User: The target is a CBS domain-containing protein, possibly just one domain of it, and the binder is an 82-residue minibinder.
Target sequence: MLVEEVMTTDLVTCGADAAVRDATERMLRNRVGSVVVTDDGTPAGILTESDVLRAGYATDDPLSAIPVRKAASAPLVTVRPSATLRTATKRMRSEGVKKLVVVDGTTPEGIVTTQDIVDNYAGIRKEVHDLATDATGWSERSDRLDE
Starting binder sequence: QTPFELLKEFVMTYLAFVRQAFKDKLERDLFEIRMSGGKGNPGERRRKAREDYRAAMADVNQLAADFLAEVNAPEAAAEAAQ

Co-folded model of the target and the binder:
Amino acid sequence: MLVEEVMTTDLVTCGADAAVRDATERMLRNRVGSVVVTDDGTPAGILTESDVLRAGYATDDPLSAIPVRKAASAPLVTVRPSATLRTATKRMRSEGVKKLVVVDGTTPEGIVTTQDIVDNYAGIRKEVHDLATDATGWSERSDRLDE
Amino acid sequence: QTPFELLKEFVMTYLAFVRQAFKDKLERDLFEIRMSGGKGNPGERRRKAREDYRAAMADVNQLAADFLAEVNAPEAAAEAAQ
Repeated sequence: MLVEEVMTTDLVTCGADAAVRDATERMLRNRVGSVVVTDDGTPAGILTESDVLRAGYATDDPLSAIPVRKAASAPLVTVRPSATLRTATKRMRSEGVKKLVVVDGTTPEGIVTTQDIVDNYAGIRKEVHDLATDATGWSERSDRLDE
Repeated sequence: QTPFELLKEFVMTYLAFVRQAFKDKLERDLFEIRMSGGKGNPGERRRKAREDYRAAMADVNQLAADFLAEVNAPEAAAEAAQ
């Protein structure tokens, strides 16, 4: 399975210089737990609900006074649309994140999350089965070469 | 490590992350039920969420076992070759 086959393409974004209040409003209106942060249209980060809570608590400022750039998690963690879902899960694990922004060049095309893994488990089952079949062929070749 | 051992490690690591993804889903579901202000039958909704989680975990565990059984079937031939 490719990332582009399972990703959410209905992106919710906000500018890095926008207020956290504006980003929070977009989360609530769109019923999403994060927004992609852009800087002149280029993906620059992700702002999550946890980031909003942390920024509000740490500053004790109104959300209207906190710029998204200050609150957003860094660095931006991305994946290509042509990558496999296996590659995306490896990247999520190694970076300690539950979400990746899907980027083609500088263009944000989607977001892939741990929920997409759950939603596509039937395909993952098939992939694991196919890898076992391929491994059987691999082992037969290895045995023949070692003989 | 052999390509065979690398594949086993990769698949088992992949399935460990799938288990974590299902655990994350359970946590999100339980949080949403708590935040819903008691809409629907929250006891029933929690029970279903936990049942779905247990079923998913059993399926992933069986998938892991089936994978290892299938790829370990040629193991005797590989050991004889060392």
The structures and binding effects discussed here all come from structure-based prediction; none has been measured.
The first trial is L to I at position 15, in helix 1. How does this variant stack up against the best design so far, here the start, on predicted binding?

Expert: In the start, the binder's L15 only grazes the target's V128. The variant is predicted to be roughly level, so L15 stays. I15 sits more fully against V128, while V11 gains the target's L131 and L7 loses it. The two side chains are alike in size and greasiness, which probably explains the small effect.

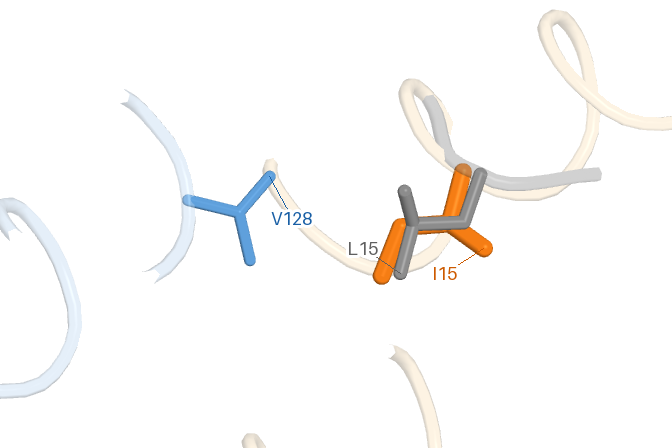
L to I at position 15, with the old side chain in gray, the new one in orange and the target's V128 in blue. In every panel, a dashed line is a polar contact in that particular model; the description keeps to bonds found in a majority of the models.

User: Next, R to L at position 28, further along helix 1. Is that a stronger binder?

Expert: R28 hydrogen-bonds to the target's T114 and Q115. No, the variant is predicted to be a weaker binder, and R28 stays. L28 has no steady contact with the target. The likely reason is that leucine's nonpolar side chain cannot replace those hydrogen bonds.

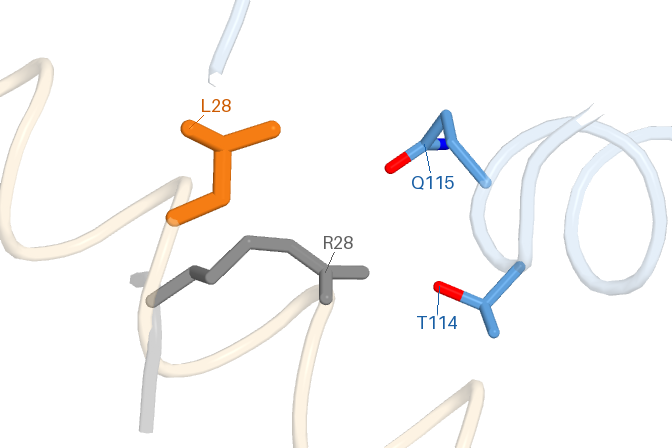
R to L at position 28, with the target's T114 and Q115.

User: What's the verdict on V to A at position 18, also in helix 1?

Expert: V18 packs against the target's Y121 and I124. The verdict is strongly unfavourable, with much weaker binding predicted, so V18 is kept. A18 loses both partners and merely brushes I117. Alanine is probably too small to fill the space valine occupied.

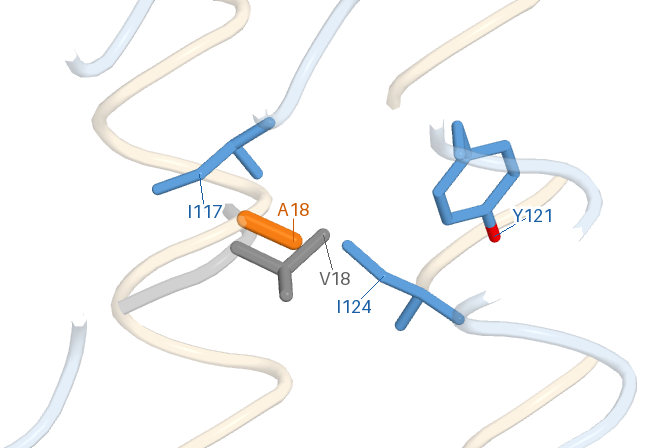
V to A at position 18, with the target's I117, Y121 and I124.

User: Now three replacements together: A to I at position 21, A to T at position 77 and A to L at position 81. Do they bring about stronger binding?

Expert: A21, in helix 1, packs against the target's T114 and I117; A77 and A81, in helix 2, have no steady contact. No, binding is predicted to weaken greatly, and all three alanines stay. The prediction settles on no reliable arrangement of the two proteins, so the new contacts can't be read. Nor can this trial say which replacement is at fault.

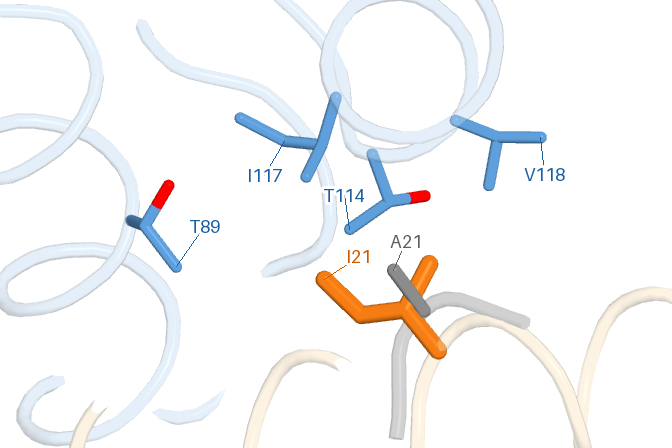
A to I at position 21, with the target's T89, T114, I117 and V118.

User: Does A to S at position 78, in helix 2, improve complementarity at the interface?

Expert: A78 has no steady contact with the target. No, predicted binding is essentially unchanged, and A78 remains. S78 makes no steady contact either, which fits a small change away from the main interface.

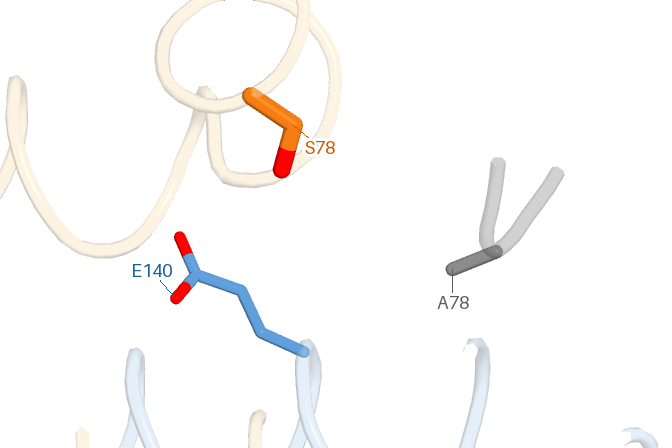
A to S at position 78, with the old binder laid onto the new pose and the target's E140 shown.

User: Rate F to L at position 17, in helix 1: positive, negative or null for affinity?

Expert: F17 has a broad footprint on the target: T89, M92, R93, T114 and I117. The predicted effect is null, most likely, and F17 stays. L17 keeps T89 and R93 and adds K90, but loses the other three. An aromatic ring therefore seems not to be essential here.

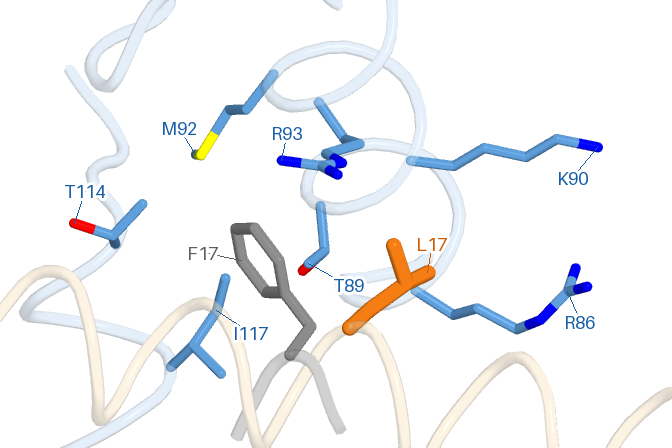
F to L at position 17, with the target's R86, T89, K90, M92, R93, T114 and I117.

User: Position 21 again, this time alone: A to L. How does it compare with the best design so far?

Expert: A21 packs against the target's T114 and I117. The variant is predicted to fall far behind, so A21 stays. L21 keeps both contacts and adds V118, yet its neighbours suffer: F17 loses M92, D24 loses its packing on K98, and K25 loses V118. The larger side chain probably crowds this spot.

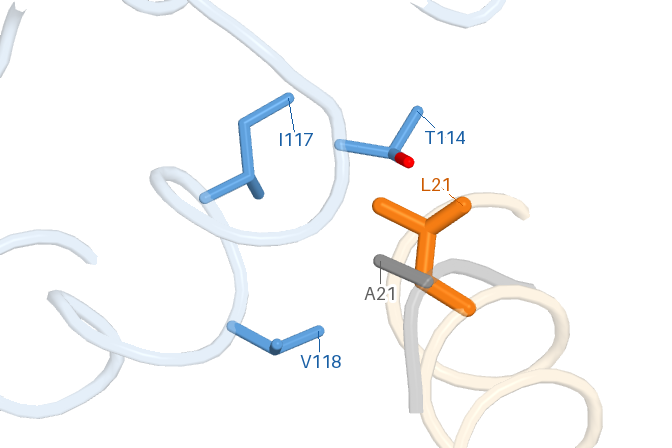
A to L at position 21, with the target's T114, I117 and V118.

User: Is the variant with V to Y at position 60, in helix 2, a stronger binder?

Expert: V60 packs against the target's Y121 and hydrogen-bonds to it through its own backbone. No, the variant is predicted to be a much weaker binder, and V60 stays. Y60 has no steady contact and the whole pose shifts. L7 gains V128 and A132 and F10 gains I124, but Y14 loses R86, T89 and its hydrogen bond to E127. Tyrosine is probably too bulky for valine's place.

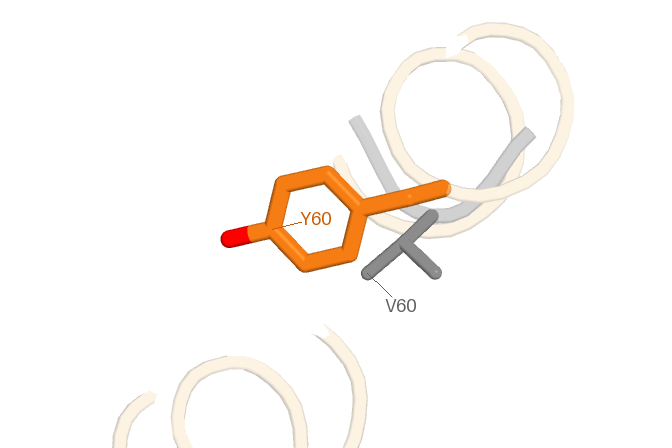
V to Y at position 60, with the old binder laid onto the new pose and no target residue close enough to be drawn.

User: What's the verdict on Y to L at position 14, E to A at position 70 and A to L at position 78, made together?

Expert: Y14, in helix 1, packs against the target's R86, T89 and I124 and hydrogen-bonds to E127. In helix 2, E70 packs on A132 and A78 has no steady contact. The verdict is unfavourable, with weaker binding predicted, so none is adopted. L14 only skims T89 and I124, A70 only skims A132 and T136, and L78 still touches nothing steadily. V71 also loses A132. Leucine cannot make tyrosine's hydrogen bond, a likely factor, but the trial doesn't separate the three replacements.

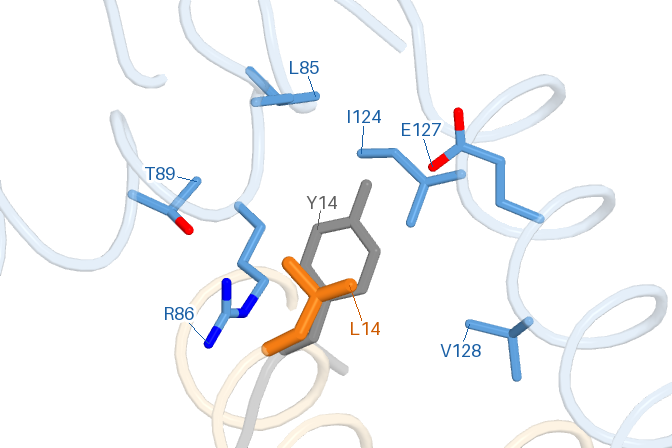
Y to L at position 14, with the target's L85, R86, T89, I124, E127 and V128.

User: Does V to A at position 11, in helix 1, bring about stronger binding?

Expert: V11 packs against the target's V128. No, predicted binding about matches the best design so far, and V11 stays. A11 makes no steady contact, but L15 now packs on V128 and F67 gains L131. Those neighbours probably cover for the smaller side chain.

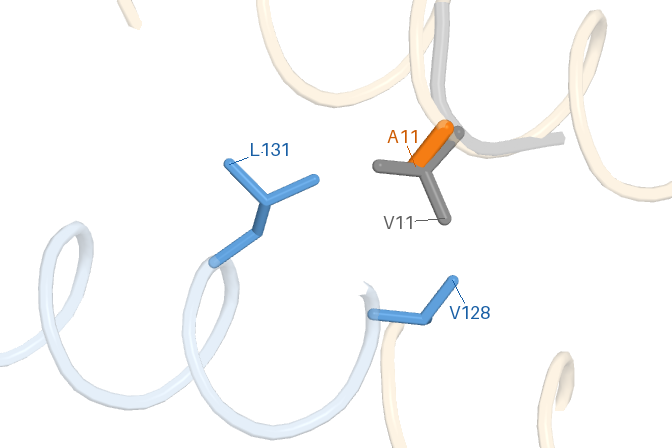
V to A at position 11, with the target's V128 and L131.

User: Does F to T at position 10, in helix 1, improve complementarity?

Expert: F10 packs against the target's R86. Yes, binding is predicted to improve, and T10 is carried forward into the best design so far. T10 has no steady contact, so the contacts don't explain the gain. One possibility is that a smaller, more polar residue suits the surroundings of a charged arginine better than a greasy ring does.

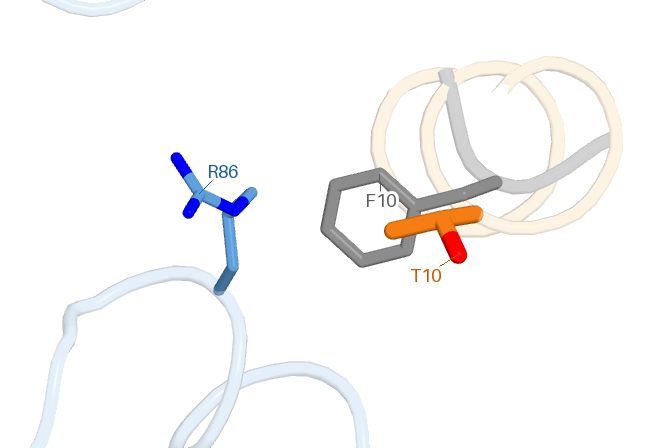
F to T at position 10, with the target's R86.

User: With T10 in place, rate three helix 1 replacements made together: A to D at position 16, F to D at position 17 and Q to W at position 20.

Expert: A16 and Q20 have no steady contact, while F17 covers the target's T89, M92, R93, T114 and I117. The predicted effect is positive, most likely, and all three are carried forward. D16 and D17 each form a salt bridge with R93; D16's backbone also hydrogen-bonds to it, and D17 still packs on T89. W20 packs against M92, R93, K98 and T114. T10 now reaches R86, while Y14 loses its hydrogen bond to E127 and A21 loses T114. Opposite charges at R93 and tryptophan's large surface probably help, though the credit can't be divided.

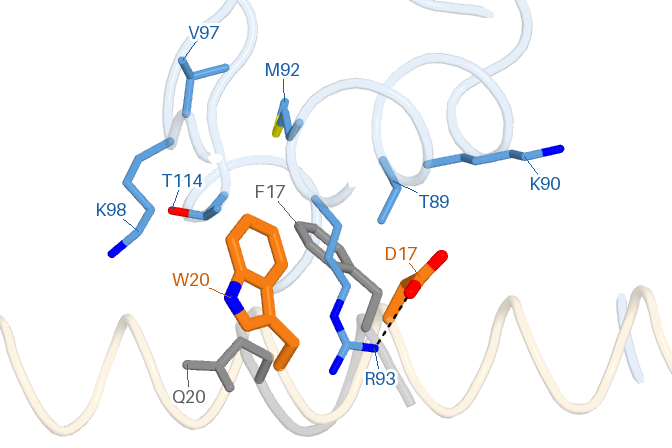
F to D at position 17 and Q to W at position 20, with the target's T89, K90, M92, R93, V97, K98 and T114.

User: From that design, how do Y to D at position 14, D to W at position 16 and P to W at position 74 stack up together?

Expert: Y14 packs against the target's R86, T89 and I124, D16 pairs with R93, and P74, in helix 2, just grazes T136 and S139. The variant is predicted to be far behind, and nothing changes in the best design so far. D14 gains a salt bridge with R86 but loses T89 and I124. W16 has no steady contact, and W74 packs on A135. Elsewhere, T10 loses R86 and V60 loses its backbone hydrogen bond to Y121. The new salt bridge probably doesn't repay these losses, but the replacements can't be judged singly.

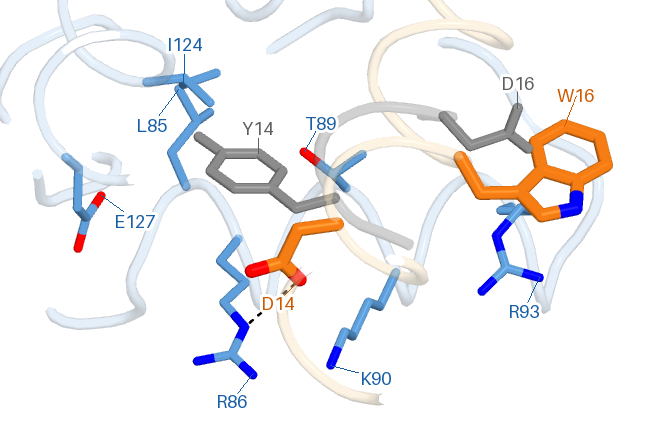
Y to D at position 14 and D to W at position 16, with the target's L85, R86, T89, K90, R93, I124 and E127.

User: Is the variant with D to G at position 16 a stronger binder?

Expert: D16 holds the target's R93 by a salt bridge and a backbone hydrogen bond. No, it is predicted to bind about as well, and D16 stays. G16 barely reaches R93. The charge at position 16 therefore seems to matter little, perhaps because D17 also pairs with R93.

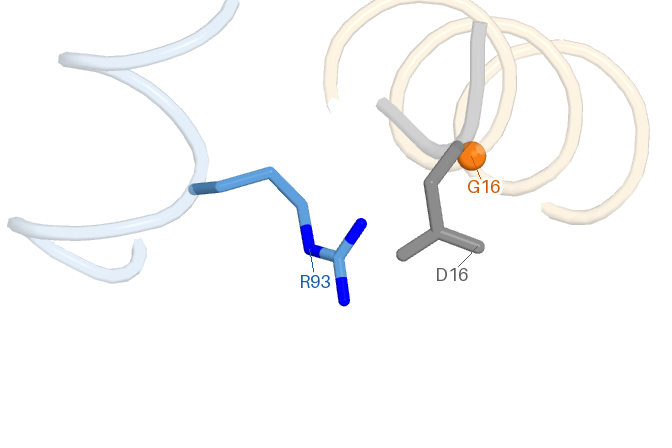
D to G at position 16, with the target's R93.

User: What's the verdict on W to D at position 20, A to Y at position 21 and F to L at position 31, all in helix 1?

Expert: W20 packs against the target's M92, R93, K98 and T114, A21 packs on I117, and F31 has no steady contact. The verdict is strongly unfavourable, with much weaker binding predicted, so all three originals stay. Again no dependable pose emerges, which leaves the new contacts unknown. A bulky Y21 may contribute, given how L21 fared alone, but the trial can't prove it.

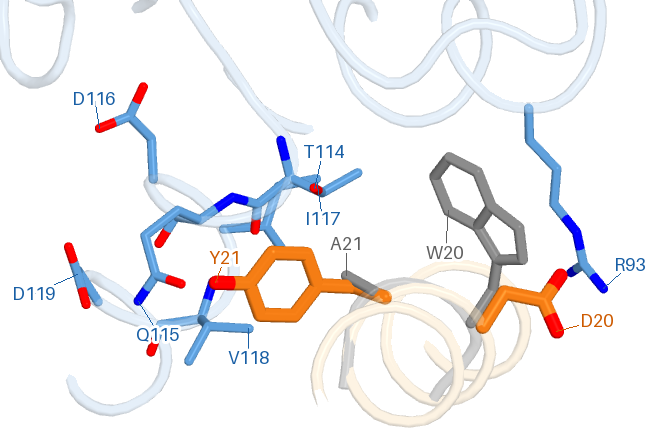
W to D at position 20 and A to Y at position 21, with the variant laid onto the earlier design's pose and the target's R93, T114, Q115, D116, I117, V118 and D119.

User: Do V to I at position 11, L to F at position 15 and L to Y at position 63 together bring about stronger binding?

Expert: V11 packs on the target's V128 and L15 grazes it; L63, in helix 2, packs against Y121, R125 and V128. No, binding is predicted to weaken, and the three are dropped. I11 keeps V128 and F15 now packs on it, but Y63 retains only R125. L7 loses L131 and D16 loses its salt bridge with R93. The contacts lost around position 63 are a likely factor, though not an isolated one.

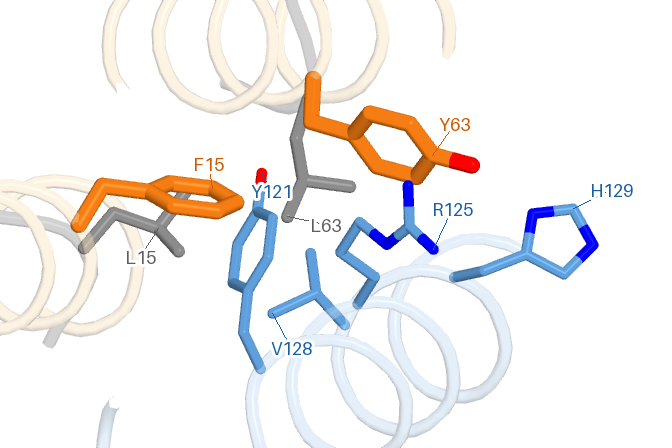
L to Y at position 63 and L to F at position 15, with the target's Y121, R125, V128 and H129.

User: Which design comes out best overall?

Expert: The one carrying T10, D16, D17 and W20, all in helix 1. Its binding is predicted to be far stronger than the start's.
Final binder sequence: QTPFELLKETVMTYLDDVRWAFKDKLERDLFEIRMSGGKGNPGERRRKAREDYRAAMADVNQLAADFLAEVNAPEAAAEAAQ

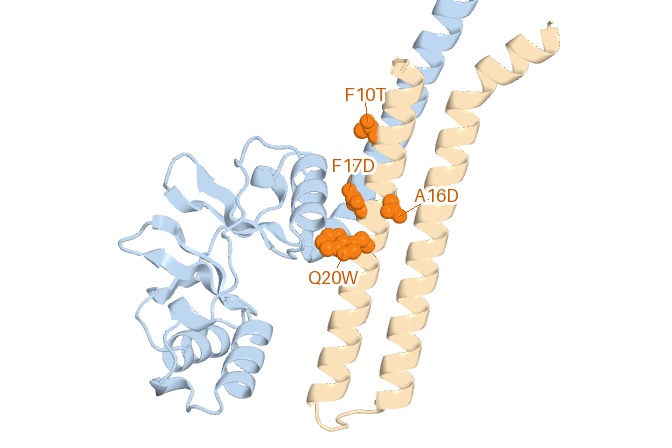
The whole final complex, with the target in pale blue, the binder in pale orange and the side chains that differ from the start as orange spheres.

User: So what does this target want from a binder?

Expert: The predictions favor two helices with closely fitted nonpolar contacts and polar or charged groups at selected points. V18 should keep its size against the target's Y121 and I124, since alanine costs a great deal. Position 21 should stay small: leucine alone does serious harm, and isoleucine and tyrosine appear only in groups that fail. At position 60, valine suits Y121 and tyrosine does not.

R28 is worth keeping for its hydrogen bonding. Near the target's R93 and K98, an acid at position 17 and a tryptophan at position 20 look promising, but they arrived together with D16. Glycine does as well as D16, so that acid seems dispensable. At position 10, threonine is favored over phenylalanine.

Y14 and L63 look worth keeping, with less certainty, because their replacements were tried only in groups. Positions 11, 15 and 78 tolerate the mild single changes tried: alanine, isoleucine and serine, respectively. The main things to avoid are bulk at positions 21 and 60, lost volume at 18, and lost hydrogen bonding at 28.